# Fitting a minibinder to a polar site on a carboxymuconolactone decarboxylase protein

The chemical problem at this site is that it offers little grease. Its helices and loops present mostly acids, arginines and amides, with occasional alanine, valine or proline. Burying polar groups costs them their water, so a binder has to supply replacement partners while finding what nonpolar surface it can.

The target was a carboxymuconolactone decarboxylase protein: MTARKEAKVKTHGKERPVPSEQFAQGLATRREVMGDAYVDAALGKATDFTWPMQQLVTEYCWNEIWNRPGLDRRARSILNLGMISVLNRPHELKGHVRGAINNGLTKEEIQEIFLQVAIYAGVPAGIDSFRNAQEVFNEMGI

The starting design was a 91-residue minibinder: MKEVKLTKKEQKAIDKYKEKFEEKYGLSDFTLKQSRSGYPQLIVDITEEQAEDIKKSIGDLYRKQDDGTIVQAFIYEFEGKLRAAFRFAVD

Here is the predicted structure of the unmutated complex.
């Protein structure tokens, strides 16, 4: 039996209590999808100024939306890869490519997603998405 | 304490799956709550052994069941306790 983790969140310059059960539920899902290292980095950068946004993201995005039963996590990862590719946000896209692999998507499926993006949203977005995903795969050794 | 209002279909499904989870995982003392979007969920404190058993089944719990119910399970820590939530979408 391993020791149970403290119910606190490491942020920039201080540890904060987990603010609600909704946050705890969202945090668990966020870690399972995006990976602990990614989440630790995102929360670890949170200052007093940015903390309310991390609360919103964790409680609303990762619990109230991601934990809705209507679409499973795999389907939500597919949708997010499509949308984020078009938004031209490389940091967010690379995080979600890693999350998609962790969440059971294959490289072949990610290839299909970005081909779809290239046709429906534009070849430059598709090309950038392939480039960003290749970087993630290289980092993961896959 | 929030009052959770369920449709007859929701109550029947939740009662059915509550019994299944009690039998399968040795769970008891569920609390019924709703997400902010209105999805009913059963919340229960669990042991590490029970968490391992639930994790083995999570793929099946993310899929539409034979009766059309979708159950999403997730494990989290809150107030020093390990918990599972089973969140339901009932046709």
């Amino acid at each position: 039996m391993t020791a149970r983790k403290e119910a606190k969140v490491k942020t920039h310059g201080k540890e904060r209590p987990v603010p609600s059960e909704q946050f705890a539920q969202g945090l668990a899902t966020r870690r399972e999808v995006m990976g602990d290292a990614y989440v630790d980095a995102a929360l670890g950068k949170a200052t007093d100024f940015t903390w309310p946004m991390q609360q919103l993201v964790t409680e609303y995005c990762w619990n109230e939306i991601w934990n809705r039963p209507g679409l499973d996590r795999r389907a939500r990862s597919i949708l997010n890869l499509g949308m984020i590719s078009v938004l031209n946000r490389p940091h967010e896209l690379k995080g979600h490519v890693r999350g998609a692999i962790n969440n059971g998507l294959t490289k072949e499926e990610i290839q299909e997603i970005f081909l779809q993006v290239a046709i429906y949203a534009g070849v430059p977005a598709g090309i950038d998405s392939f480039r960003n995903a290749q970087e993630v795969f290289n980092e993961m050794g896959i | 304490m929030k009052e959770v209002k369920l449709t007859k279909k929701e109550q029947k499904a939740i009662d059915k799956y509550k019994e299944k989870f009690e039998e399968k995982y040795g769970l008891s003392d569920f609390t019924l709550k709703q997400s902010r979007s209105g999805y009913p969920q059963l919340i229960v404190d669990i042991t590490e052994e029970q968490a391992e058993d639930i994790k083995k089944s999570i793929g099946d719990l993310y899929r539409k069941q034979d009766d059309g119910t979708i159950v999403q399970a997730f494990i989290y820590e809150f107030e020093g306790k390990l918990r599972a939530a089973f969140r339901f979408a009932v046709d």

Every structure here, and every gain, loss or tie, was estimated by computation rather than measured. Each variant was built on the best design so far, the incumbent, and compared with it. All changes were to the binder.

## 1. E77A

Binder E77, on the third strand, rested against target R4. Trimming it to alanine was predicted to be neutral, and the starting design stayed. A77 lay against target K5, which also gained a salt bridge from binder E48. The glutamate appeared dispensable, perhaps because another acid served this basic loop.

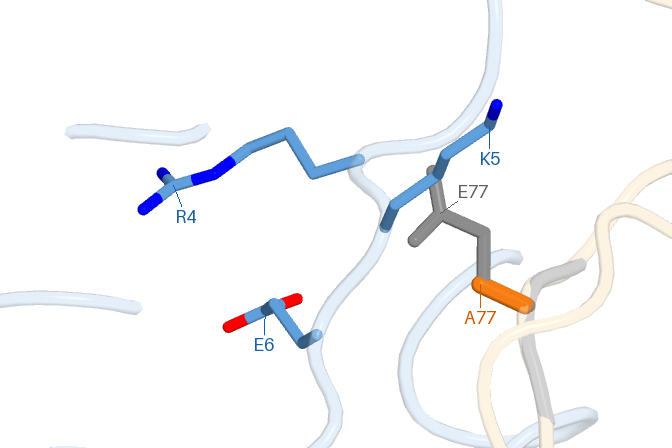
E77A near target R4, K5 and E6, with the old side chain in gray, the new one in orange and target residues in blue. Here and below, any dashes link polar atoms that lie close in one sampled model; the discussion ignores those that don't recur across predictions.

## 2. S35P + I43V

Binder S35, on the first strand, only grazed target E64, while I43, on the second, grazed target E21 and Q25. The calculation showed no real preference, so neither change was kept. Both replacements remained peripheral. Target R68 lost its hydrogen bond to binder Y39 and bonded to the backbone of binder S37 instead of its side chain, apparently at little net cost.

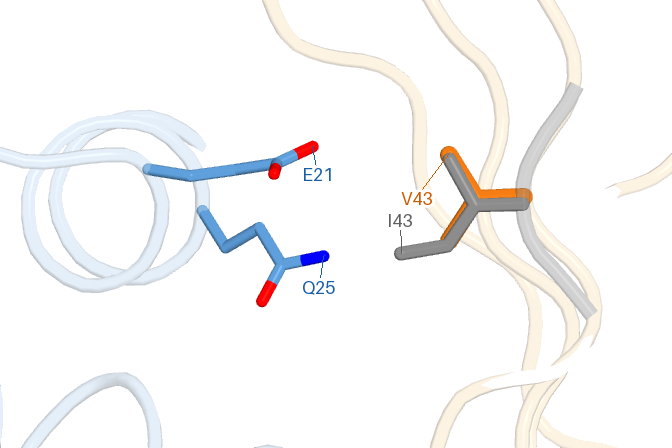
I43V beside target E21 and Q25.

## 3. Y39Q + I70M + Q72N

Binder Y39, on the second strand, hydrogen-bonded to target R68 and packed against it and P69. On the third strand, I70 touched target P69 and Q72 touched target N67.

The combination was predicted to be deleterious and was dropped. Q39 made only glancing contact, M70 and N72 made nothing persistent, and binder R87 lost backbone hydrogen bonds to target N63 and N67. Uncovering the patch around target P69 probably hurt, though no single change could be blamed.

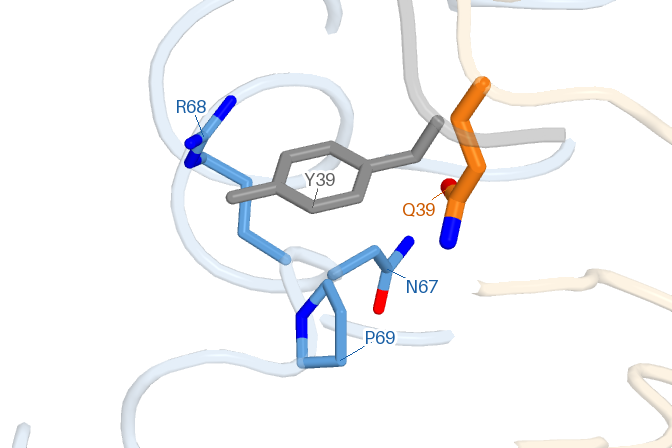
Y39Q with target N67, R68 and P69.

## 4. R36N + Q41F + E77P

Binder loop residue R36 formed a salt bridge with target E59 and lay against E64, with a backbone hydrogen bond there too. Binder Q41, on the second strand, hydrogen-bonded to target Q25, and E77 touched target R4.

This variant was strongly disfavored by the calculation and discarded. No reliable binding arrangement emerged, so the reasons were conjecture: asparagine lacks arginine's charge and reach, phenylalanine cannot replace an amide's hydrogen bond, and proline can disrupt a strand.

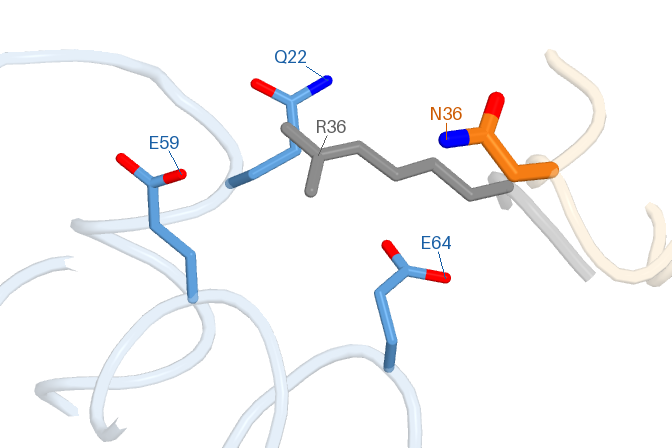
R36N near target Q22, E59 and E64, with the variant overlaid on the earlier design's pose.

## 5. F74L + E77A + A89R

Binder F74, on the third strand, packed against target Q25 and N67. E77 touched target R4, and A89, on the fourth strand, touched target P69. The predicted effect was neutral, leaving the incumbent in place. L74 lay against target Q25 and T29, A77 made only faint contacts, and R89 still reached target P69. Position 74 did not seem to need a ring.

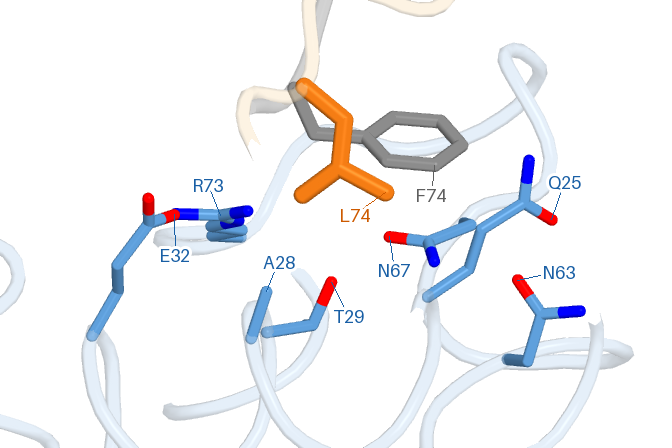
F74L among target Q25, T29, N67 and neighbors.

## 6. I46V + F74T

Binder I46 sat in a loop with no lasting target contact, while F74 lay across the amides of target Q25 and N67. The calculation favored the pair, which became the incumbent.

V46 stayed off the interface, and T74 kept contact with target Q25. Nearby, binder Q72 gained a hydrogen bond to target N67 and packing against P69. The smaller threonine may have let that glutamine settle in, although I46V could also have contributed.

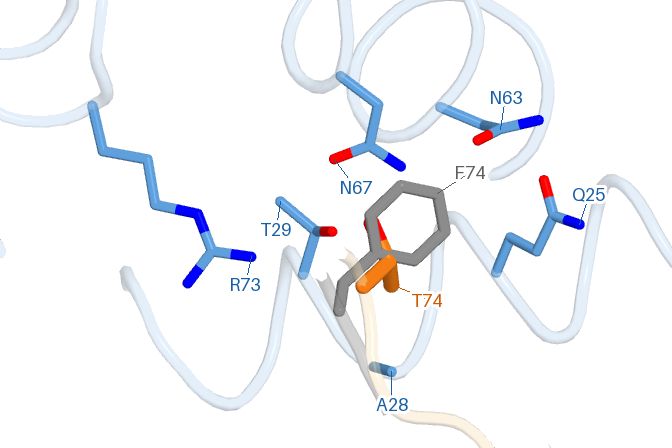
F74T with target Q25, N63, N67 and surrounding residues.

## 7. F78Y

On the third strand, binder F78 covered target V18, S20, E21 and A24. Adding a hydroxyl made no appreciable predicted difference, and phenylalanine stayed. Y78 kept that packing and hydrogen-bonded to the backbone of target E21. The new bond may merely have repaid the cost of taking the hydroxyl out of water.

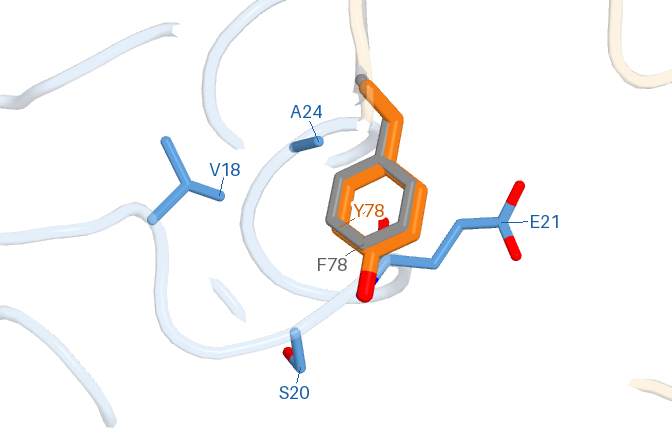
F78Y against target V18, S20, E21 and A24.

## 8. E77K + F78L

In the incumbent, binder E77 formed a salt bridge with target R4, while F78 covered the patch around target V18. Changing both was disfavored by the calculation, and neither was retained.

K77 only brushed target A24, and L78 kept target E21 and A24 but lost V18 and S20. Binder E48 and L82 also let go of target R4. Charge repulsion and reduced coverage were both plausible causes.

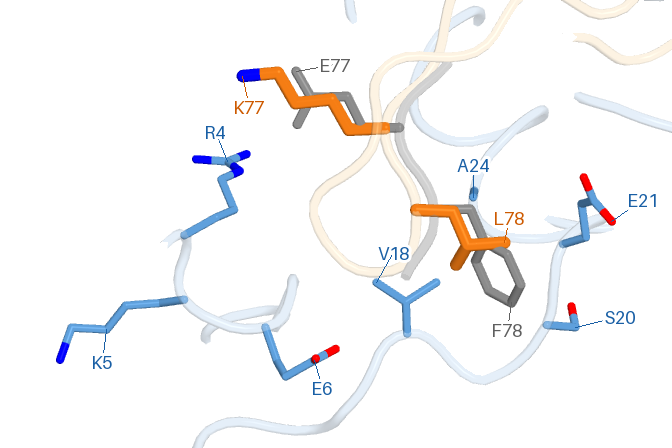
F78L and E77K near target R4, V18, S20, E21 and A24.

## 9. E48G + Y76L + R87W

Binder E48, on the second helix, paired with target R4. Y76, on the third strand, hydrogen-bonded to target E21 and Q25 and packed against them and A24. R87, on the fourth strand, hydrogen-bonded to target Q25 and N63 and touched N67 and P69.

Together the changes were predicted to be strongly deleterious, so the incumbent stood. G48 lost the salt bridge, L76 kept only packing against target A24 and Q25, and binder Q41 lost its bond to Q25. W87 still hydrogen-bonded to target Q25 and packed broadly. Leaving so many polar groups without partners was the likely cost.

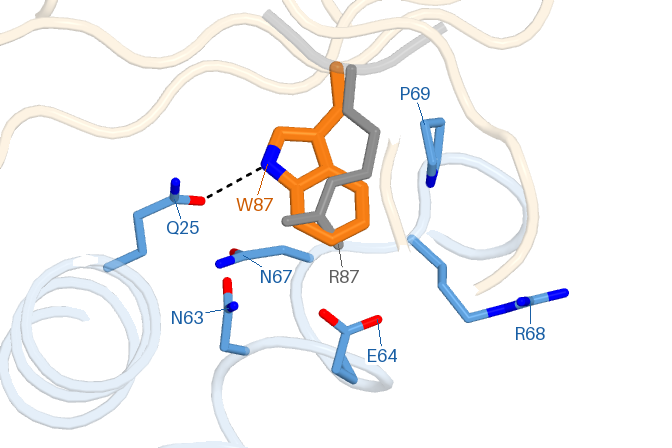
R87W with target Q25, N63, N67, R68 and P69.

## 10. I58R

Binder I58, on the second helix, had no stable contact with the target. Arginine there was predicted to be beneficial and was carried forward. R58 reached target E32 and formed a salt bridge, which apparently outweighed its closeness to the like charge of target R73. With only one change made, the credit was unambiguous.

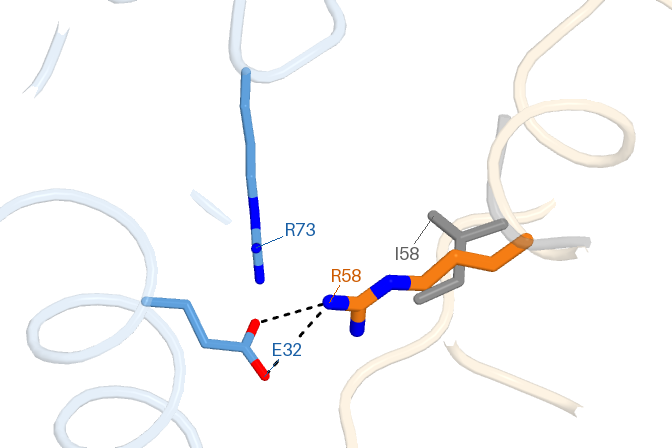
I58R near target E32 and R73.

## 11. Y62R + F78A

Binder Y62, on the second helix, hydrogen-bonded to the backbone of target R68 and L71 and packed against P69, L71 and D72. F78 still covered the V18 patch on the target. The calculation heavily disfavored this pair, and it was set aside.

R62 kept backbone bonds and some packing on that target loop, but A78 scarcely reached target E21 and A24. Binder Q41 and Q72 lost hydrogen bonds too. Removing the ring at 78 looked the likelier cause, though it was not isolated.

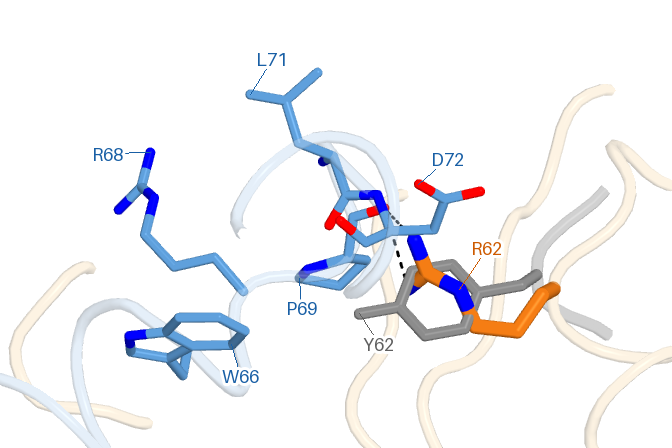
Y62R beside target R68, P69, L71 and D72.

## 12. Y62P + R83Y + A89I

Binder Y62 lay along the target loop from R68 to D72. On the fourth strand, R83 formed a salt bridge with target E21, and A89 touched target P69. A large deleterious effect was predicted, and nothing was kept. I89 preserved its contact, but P62 and Y83 both disengaged. The lost packing, the lost charge pair and helix distortion by proline could each have mattered.

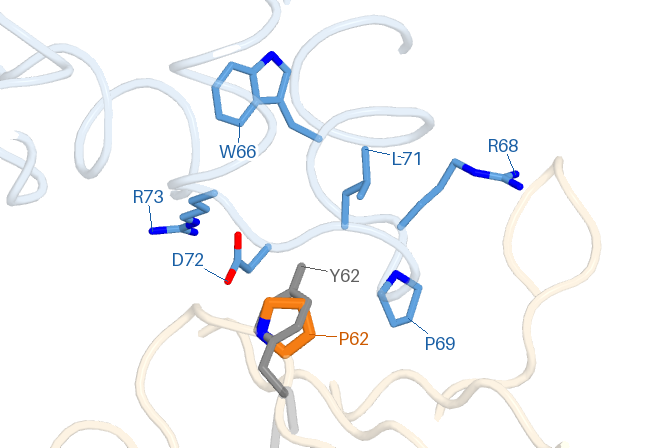
Y62P near target R68, P69, L71 and D72.

## 13. Y62M + R63K + A89K

Binder Y62 had the same backbone bonds and packing, the adjacent binder loop residue R63 made no persistent target contact, and A89 touched target P69. This set was favored by the calculation and became the incumbent.

M62 packed against target P69 and D72 without the tyrosine's hydrogen bonds, K63 stayed clear, and K89 touched target P69. Those bonds seemed dispensable, but the contacts did not explain the gain.

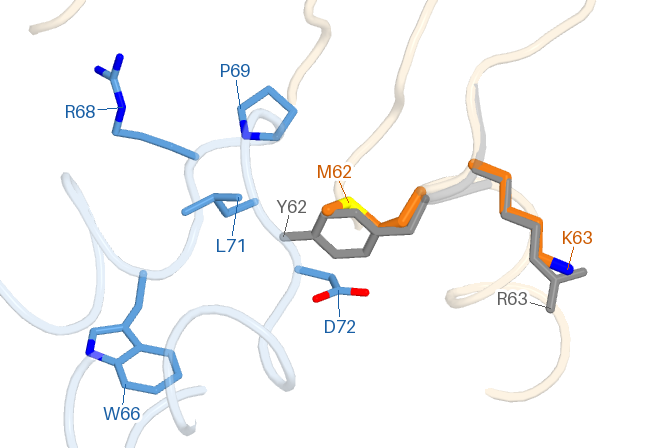
Y62M and R63K near target R68, P69, L71 and D72.

## 14. Q41E + T74I + R87W

Binder Q41 hydrogen-bonded to target Q25, and T74 touched Q25 while bonding to target N67. Binder R87 bonded to target Q25, N63 and the N67 backbone. The prediction was essentially a tie, so the incumbent remained.

E41 and W87 both hydrogen-bonded to target Q25, and I74 packed against Q25 and N67. W87 spread across target N63, E64 and N67 through P69, perhaps offsetting bonds lost by binder Q72 and Y76. Its tolerance here suggested that E48G or Y76L had mattered more in variant 9.

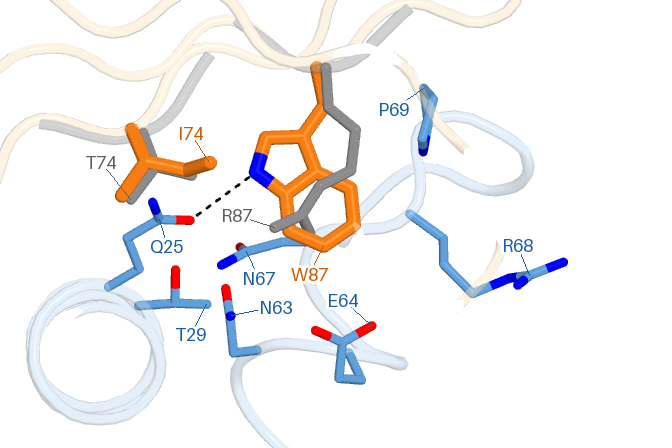
R87W and T74I with target Q25, N63, N67 and P69.

## 15. K12A + M62K + Q72N

Binder K12, on the first helix, had no regular target contact. M62 packed against target P69 and D72, while Q72 hydrogen-bonded to target N67 and touched it and P69. These changes were predicted to be deleterious and were not adopted.

A12 stayed off the interface, K62 lost target P69, and the shorter N72 bonded to the backbone of target N67 instead. Binder Q41 and T74 lost hydrogen bonds as well. Thinner packing and a disturbed amide network probably shared the blame.

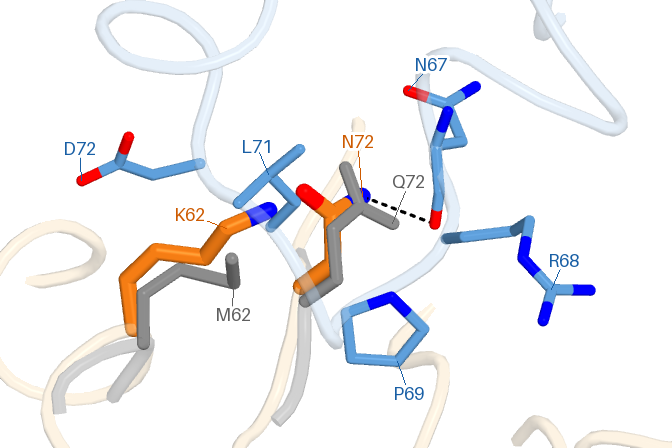
Q72N and M62K near target N67, P69 and D72.

## 16. Y39M + Q72T + F78K

Binder Y39 hydrogen-bonded to target R68, Q72 did so to target N67, and F78 covered the patch around target V18. The calculation strongly disfavored the combination, leaving the incumbent unchanged.

M39 kept its packing but lost the hydrogen bond, and T72 bonded to the backbone of target N67. K78 retained its neighbors and gained a salt bridge with target E6, while binder K33 lost its bridge to target E21 and binder R87 its bond to target Q25. A charged chain may have been a poor substitute for a ring on this partly nonpolar patch, though the other changes could have contributed.

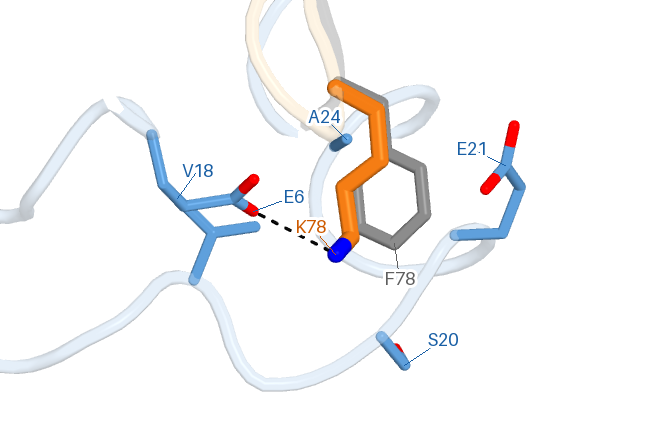
F78K with target E6, V18, S20, E21 and A24.

## What the predictions favor at this site

The best design was variant 13, carrying I46V + I58R + Y62M + R63K + F74T + A89K. It was strongly favored over the start, with a confidently predicted interface.

Its sequence was: MKEVKLTKKEQKAIDKYKEKFEEKYGLSDFTLKQSRSGYPQLIVDVTEEQAEDIKKSRGDLMKKQDDGTIVQATIYEFEGKLRAAFRFKVD

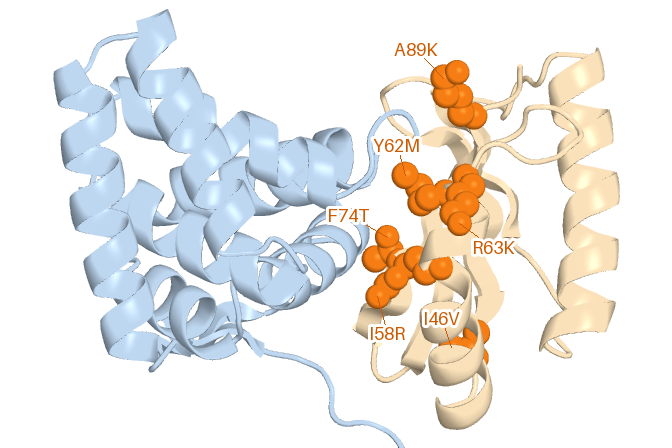
The final complex, with the target in pale blue, the binder in pale orange and side chains that differ from the start as orange spheres.

The predictions favor matching the target's charges. Binder K33 and R83 paired with target E21, binder R36 with target E59, and binder E48 and E77 with target R4, although E77 could become alanine. Binder R58, reaching target E32, was the only gain traced to a single change.

The target amides Q25, N63 and N67 were served by hydrogen-bonding side chains at binder Q41, Q72, T74, Y76 and R87, with some tolerance for substitution at 41, 74 and 87. For packing, the predictions favor phenylalanine or tyrosine at binder 78, over target V18 and A24, and coverage of target P69 by binder Y39, M62, I70 and the hydrocarbon stem of K89.

The changes to avoid, all inferred from combined variants, are losing the ring at binder 39, 76 or 78, shortening Q72, removing the charges at 36, 48 or 83, and placing proline or a basic residue at 62 or 77.